The starting design was a 126-residue nanobody (VHH) modelled against a nuclear transport factor 2 family protein from Nocardiaceae, with both chains numbered sequentially rather than by an antibody scheme.

Target: MTTPRELADRYVERVNAGDLEGIVALFAVDAELLNPFGHFVGSDQVRGFYEKTILTVVPRVTAAGWVEQDNRIAFELEARVDGYQAVQYAMDHLTMSADREHIGRMALYYRQLSQ

Starting nanobody: EVQLVESGGGLVQPGGSLRLSCAASGRTISDYVMAWFRQAPGQEREFVAGINKDGSYTLYADSVRGRFTNSRDNSKNTLYLQMNSLRAEDTAVYYCAAEEAYYGGFGVLFMDDGYWGQGTLVTVSS

Structure prediction before any mutation:
Amino acid sequence: MTTPRELADRYVERVNAGDLEGIVALFAVDAELLNPFGHFVGSDQVRGFYEKTILTVVPRVTAAGWVEQDNRIAFELEARVDGYQAVQYAMDHLTMSADREHIGRMALYYRQLSQ
Amino acid sequence: EVQLVESGGGLVQPGGSLRLSCAASGRTISDYVMAWFRQAPGQEREFVAGINKDGSYTLYADSVRGRFTNSRDNSKNTLYLQMNSLRAEDTAVYYCAAEEAYYGGFGVLFMDDGYWGQGTLVTVSS
């Protein structure tokens, strides 16, 4: 049985490695990904999100501020992308799937420094 | 399905301001993530600003952050770009784009499968 922290660690590692297939494999077939721009449901849409982002930019992410309870973990991310001077800040909320082996829901909350 | 028409471009001096509009028809923009892109002569089209369906979240290219404000009025079916503190490097044709599915992050918005307007020219010159 995988912990939420172990899934989050693998997720961060595979994003940093640019490992598209490894990232998608962490998600359940019926998983959901949510960000401020959209809602991606199922493995095809989740793949589409990561395929476009990972194949276009190679982010370097660091995670901290872990808060874990039951089948969920929330954590802060800092992402650095070549060609951008500003660090991108986010909070991710990962919920495990019912099988406790995959990501069932990933919610991304971006912080933007100017408004 | 959705048709987009930009307006508000023109000639402006460095340090000046312009407000661009993108009027939509055929479909309500409330169903779309909207964005502005620009293309200078001899250069590839680049992302300028994006905004989610209800306008609660905006994303800017580093080169325009703090100077440009992207907004939308879904009741008027219109997207806006307020451009302040304009510089010579802002000279470009500005395009409005709309897409139901957003495939972006990390400071970049991708609109490969979206609908596009014909563009409006902004010239920043003394």

Binder residues V33, N52, Y57, L59 and Y102 gathered around F37, on a target loop. In CDR3, Y103 lay against target F40, G48 and K52, while F106 reached a largely hydrophobic patch including target A79 and V81. All structures and outcomes here came from computation, and no affinity was measured. Each mutant was built on the best design so far, the incumbent, and compared with it.

## Mutant 1: V33K+Y57F+Y103K

V33 touched target F37, Y57 lay on target P36, F37 and Y110, and Y103 met target F40, G48 and K52. Predicted affinity following these substitutions turned out lower. No reliable pose emerged. Lysines beside target F37 and K52 could have been costly, but neither was tested alone.

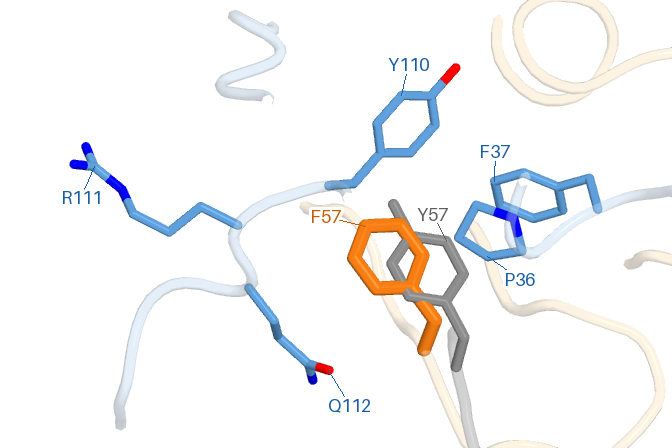
Y57F with target P36, F37 and Y110, showing the old side chain in gray, the new one in orange and target residues in blue. Here and below, any dashes link polar atoms that lie close in one sampled model; a bond that most other predictions lack is treated as absent in the text.

## Mutant 2: V33L+Y57V+L59N

All three original residues touched target F37. The substitutions, placed in the incumbent, shifted predicted binding unfavorably. The complex could not be modelled with confidence. Removing a ring and making a leucine polar plausibly stripped hydrophobic cover from that phenylalanine.

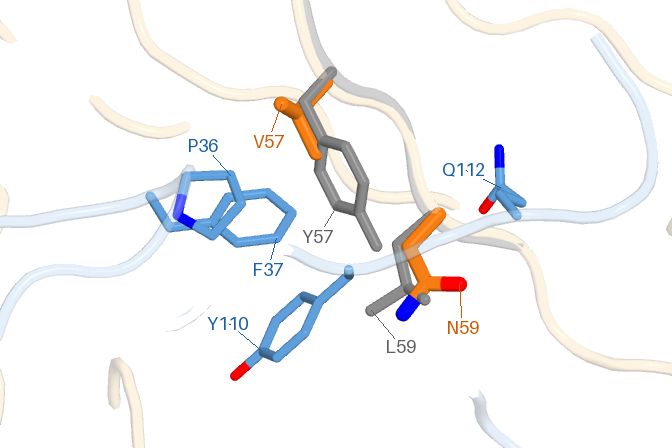
Y57V+L59N laid onto the earlier pose, with target P36, F37, Y110 and Q112.

## Mutant 3: A101N

A101, in CDR3, had no consistent contact with the target. The result for predicted binding was a gain over the incumbent, so A101N was carried forward. N101 made no consistent contact either, leaving the gain unexplained, though an effect on loop shape was possible.

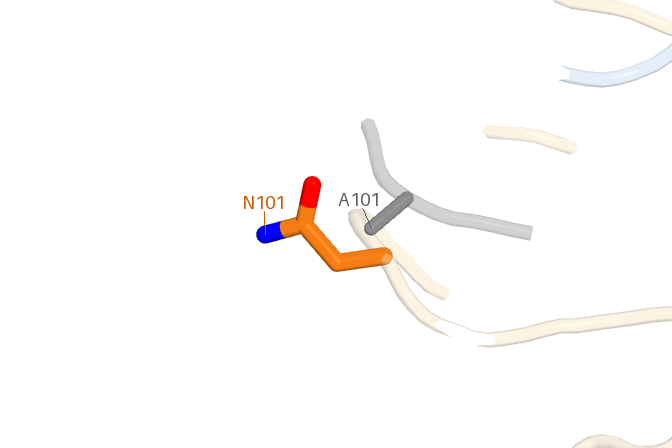
A101N, with no target residue close enough to draw.

## Mutant 4: V33W+Y103Q

V33 rested on target F37, and Y103 now lay against target F37, G38 and F40. The computed effect was strongly unfavorable for binding, and the pose became uncertain. Tryptophan may have crowded the site, or glutamine may have been a poor replacement for an aromatic face.

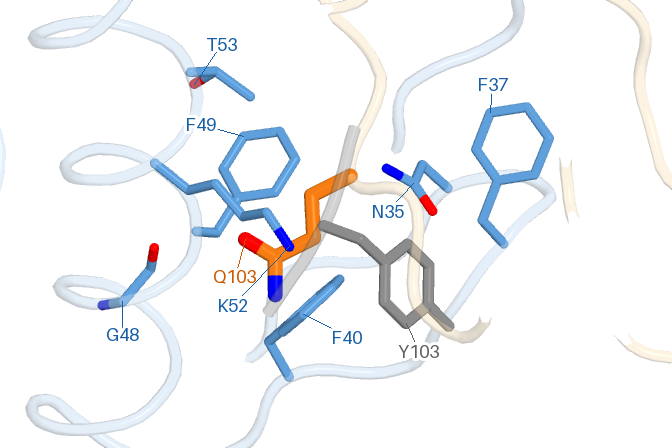
Y103Q with target F37, F40, G48 and K52.

## Mutant 5: Y57A+V108I+D113R

Y57 covered target P36 and F37, V108 touched target Y84, and D113 formed a salt bridge with target K52. Predicted affinity came out much lower, with no dependable placement. Both the missing ring and the charge reversal beside a lysine were reasonable suspects.

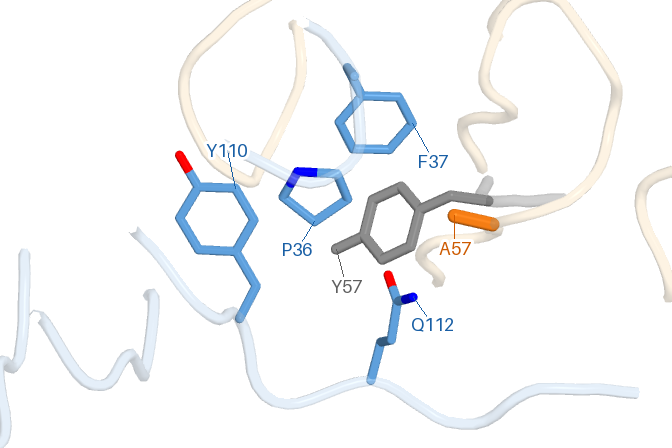
Y57A with target P36, F37, Y110 and Q112.

## Mutant 6: T58Y+Y102V

The T58 backbone hydrogen-bonded to target Q112, and Y102 leaned on target K52. This pair shifted predicted binding strongly for the better and joined A101N in the incumbent.

The nanobody settled into a different pose. Y58 kept the backbone bond and added packing against target Q112, while V102 formed a backbone-to-backbone hydrogen bond with target F37. Binder Y60 traded its bond to target Q112 for contact with Q115, and binder D62 reached target Y84. The smaller valine may have let the backbones approach, although neither substitution could be credited separately.

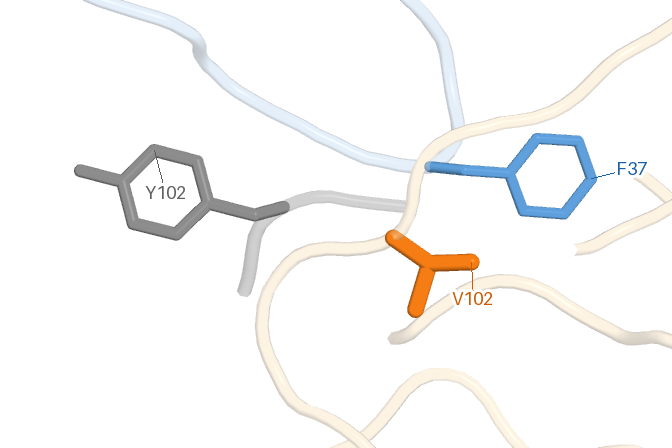
Y102V with target F37, the old binder laid onto the new pose.

## Mutant 7: I51L+L59G+F106G

I51 only grazed target F37, L59 packed against it, and F106 contacted target T53, V57, P59, A79, V81 and Q88. Modelled binding showed a large loss relative to the incumbent, and no convincing complex formed. The glycines probably left hydrophobic surface uncovered while loosening their loops.

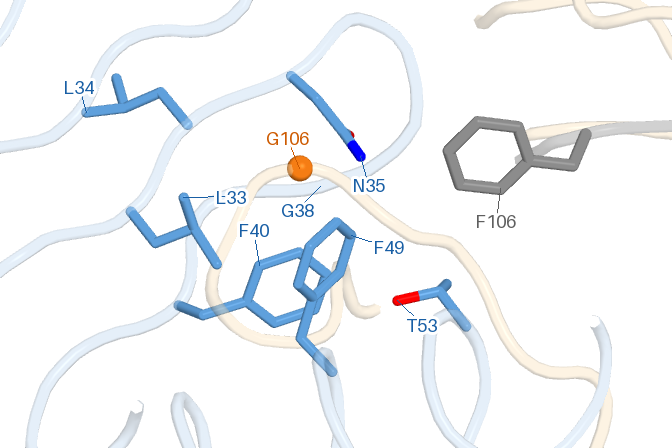
F106G laid onto the earlier pose, with target N35, F40, F49 and T53.

## Mutant 8: Y57F+V102I+F110Y

Y57 spanned target P36, F37, Y110 and Q112, V102 held the backbone bond to target F37, and binder F110 touched target K52 and T56. The predicted effect on binding was very unfavorable.

The pose moved, putting F57 on target L113 and the new Y110 on target T56 and V57. I102 lost the backbone bond, and binder V33 and N52 let go of target F37. Despite a new salt bridge between binder E99 and target K52, these conservative substitutions apparently cost too much around the F37 loop.

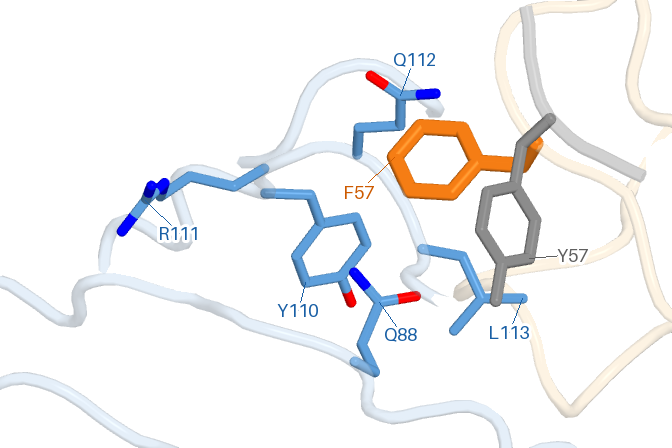
Y57F with target Y110, Q112 and L113, the old binder laid onto the new pose.

## Mutant 9: G105S+G107D

Both glycines brushed target Q88, with G105 also near target T53 and G107 near target Y84. Expected affinity turned out far lower. In a shifted pose, S105 hydrogen-bonded to target Q88 and D107 met target K52, but binder L59 left target F37 and binder D62 left target Y84 and Q85. The new polar contacts seemingly did not repay those losses.

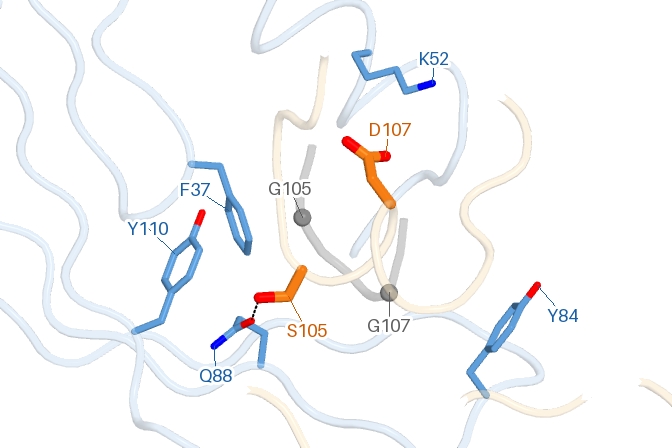
G105S+G107D with target K52, Y84 and Q88.

## Mutant 10: E100D+N101R

E100 scarcely reached target F37. N101 by now packed against target G38 and F40 and hydrogen-bonded to the backbone of target H39. The pair shifted predicted binding sharply for the worse, leaving no trustworthy pose. Arginine may have been too long to reproduce the asparagine's close fit, though E100D could have contributed.

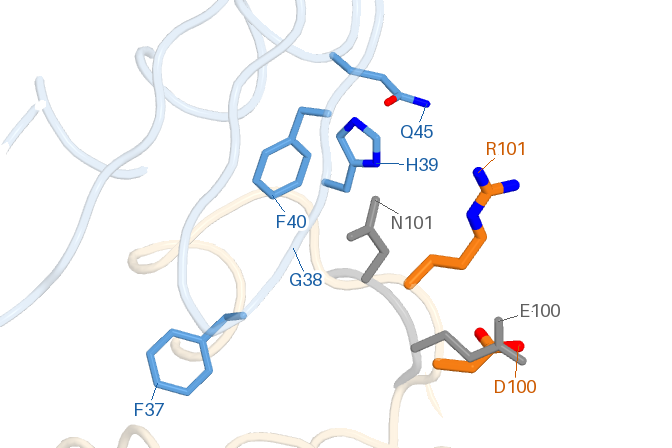
E100D+N101R laid onto the earlier pose, with target F37, G38, H39 and F40.

## Mutant 11: Y103W+V108R

Y103 sat against target F40, G48, F49 and K52, while V108 skimmed target V57. Predicted binding was roughly at parity with the incumbent, which was retained. W103 preserved the tyrosine's contacts and added target Q45, and R108 only brushed target T56. This suggested room for a larger ring at 103 and little demand on 108.

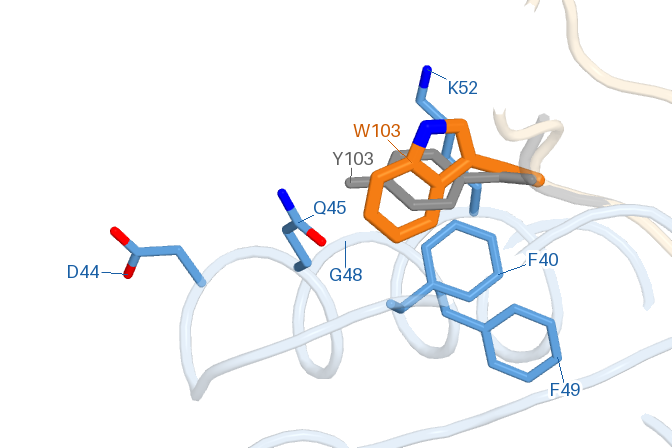
Y103W with target F40, Q45, G48, F49 and K52.

## Mutant 12: Y58T+V108E+F110R

Y58 packed and hydrogen-bonded with target Q112, V108 lay at the edge of target V57, and F110 rested on target K52 and T56. The modelled effect was heavily unfavorable for binding. T58, E108 and R110 made only glancing contact with target Q112, Y84 and K52, respectively. Losing both rings, and putting a positive charge near a lysine, offered a likely explanation.

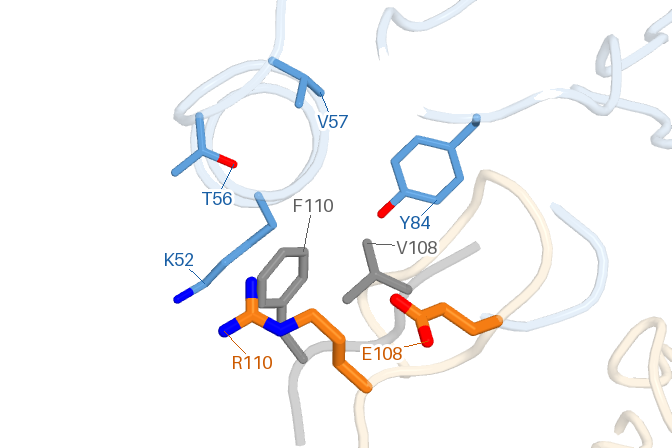
V108E+F110R with target K52, T56, V57 and Y84.

## Mutant 13: Y57S+Y103F

Y57 covered target P36, F37, Y110 and Q112, and Y103 occupied the site by target F40 and F49. Predicted affinity proved much lower, and the binder could not be placed reliably. Serine gave up far more surface than phenylalanine did, making Y57S the likelier cause, though it was not isolated.

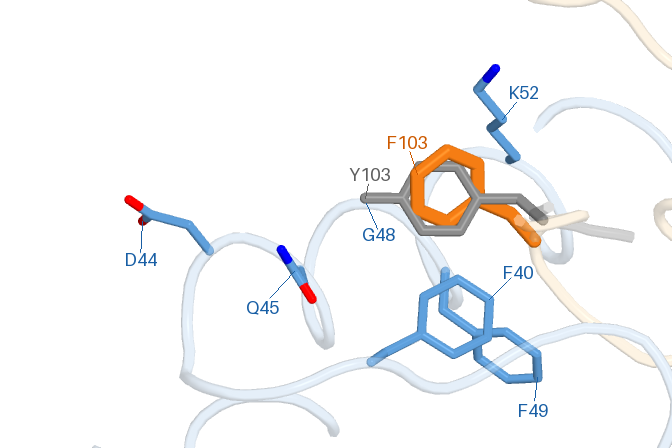
Y103F with target F40, G48, F49 and K52.

## Mutant 14: F106Y+G107F+V108E

F106 lay in the patch around target A79 and V81, its backbone bonded to target Q88. G107 barely met target Y84 and Q88, and V108 barely met target V57. Placed in the incumbent, the substitutions shifted predicted binding favorably, and all three were kept.

Y106 packed against target L77, A79, Q88 and Y110, while F107 covered target A79, V81, Y84, A86 and Q88. E108 remained peripheral. Binder Y57 also gained a hydrogen bond to target Q88, and binder F110 reached target T53. Two rings probably filled this broad surface better than one.

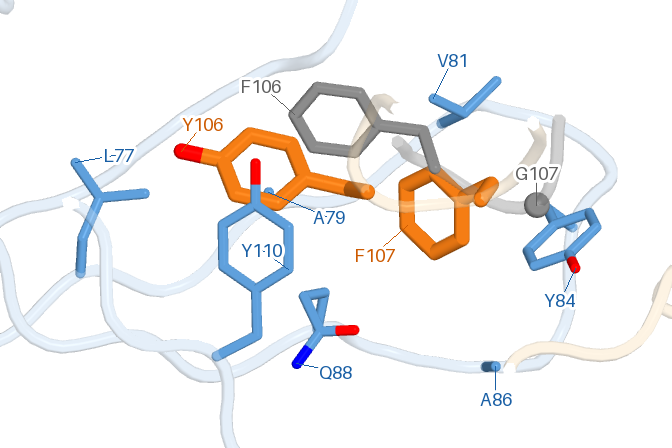
F106Y+G107F with target L77, A79, V81, Y84, A86, Q88 and Y110.

## Mutant 15: Y57W+N101Y+Y106T

Y57 linked the target's F37 loop to Q88, N101 bonded to the target H39 backbone, and Y106 lay by target L77 and A79. The computed result was a large loss of binding relative to the incumbent, without a credible pose. Added bulk at 57 or 101, or the missing ring at 106, could each have been responsible.

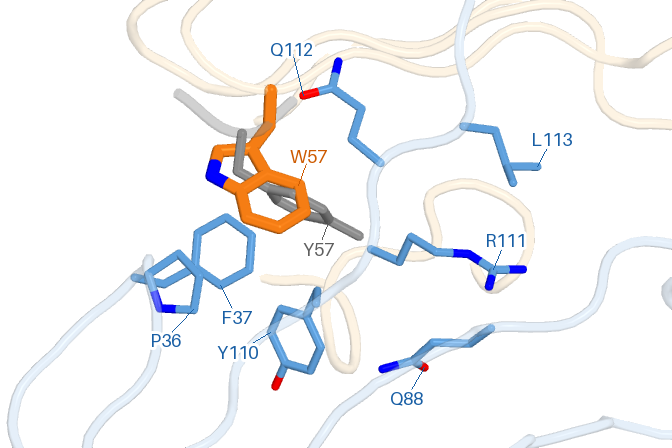
Y57W with target P36, F37, Q88 and Y110.

## Mutant 16: Y57F+Y58R+L59H

Y57 supplied packing and the bond to target Q88, Y58 lay against target Q112, and L59 touched target F37. The predicted effect was unfavorable for binding.

F57 kept the packing but, lacking a hydroxyl, lost the hydrogen bond. R58 retained only the backbone bond to target Q112, and H59 still touched target F37. Binder N52 also lost its bond to target P36, so several small losses may have added up.

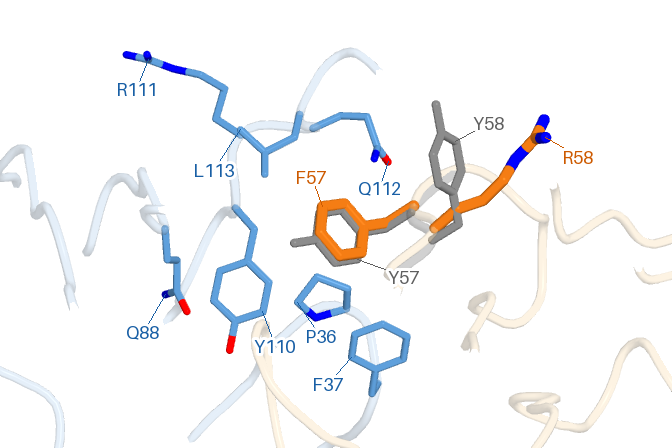
Y57F+Y58R with target P36, F37, Q88, Y110 and Q112.

## Mutant 17: N52P+Y106F

N52 hydrogen-bonded to the target P36 backbone and touched target F37, while Y106 contacted target L77, A79, Q88 and Y110. Predicted affinity ended up far lower, with the pose unresolved. Proline cannot donate that bond and may have distorted CDR2. Phenylalanine had served at 106 earlier, which pointed toward N52P, but it had not then had F107 beside it.

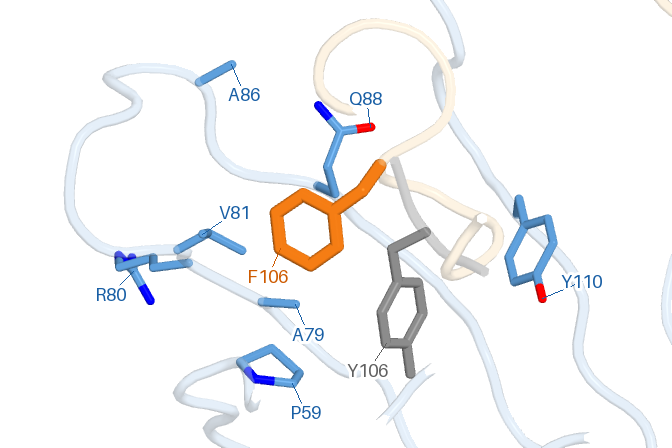
Y106F with target A79, V81, Q88 and Y110.

## What this target wants

The best design was mutant 14, carrying T58Y+A101N+Y102V+F106Y+G107F+V108E. Its interface was modelled with confidence, and it was predicted to bind far better than the starting design.

Final nanobody: EVQLVESGGGLVQPGGSLRLSCAASGRTISDYVMAWFRQAPGQEREFVAGINKDGSYYLYADSVRGRFTNSRDNSKNTLYLQMNSLRAEDTAVYYCAAEENVYGGYFELFMDDGYWGQGTLVTVSS

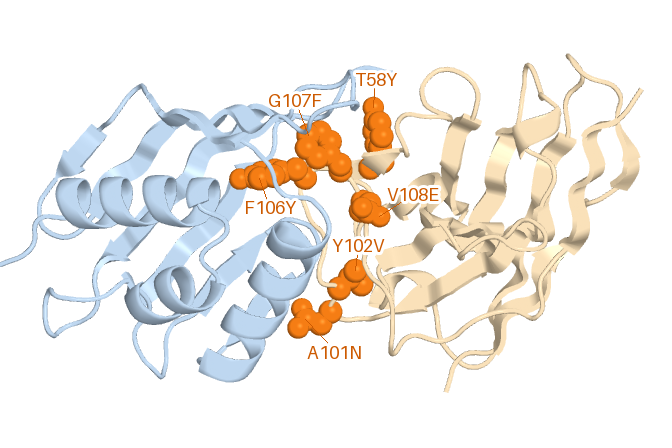
The final complex, with the target in pale blue, the binder in pale orange and side chains that differ from the start as orange spheres.

The predictions favored enclosing target F37 with binder V33, Y57, L59 and L109, while N52, N101 and V102 hydrogen-bonded to the target backbone at P36, H39 and F37. Tyrosine suited binder position 57, where it could both pack and bond to target Q88. Every mutant replacing it fared worse, although each carried other substitutions.

Elsewhere they favored aromatic side chains on the binder: tyrosine at 58 against target Q112, tyrosine or tryptophan at 103 by target F40 and F49, Y106 and F107 across the patch around target A79, and F110 by target T53 and T56. Binder D112 supplied a negative partner for target K52, while position 108 appeared permissive.

The things to avoid, judging from predictions on combined substitutions, were shrinking those rings, placing positive charge beside target K52, and crowding or stripping the residues around target F37.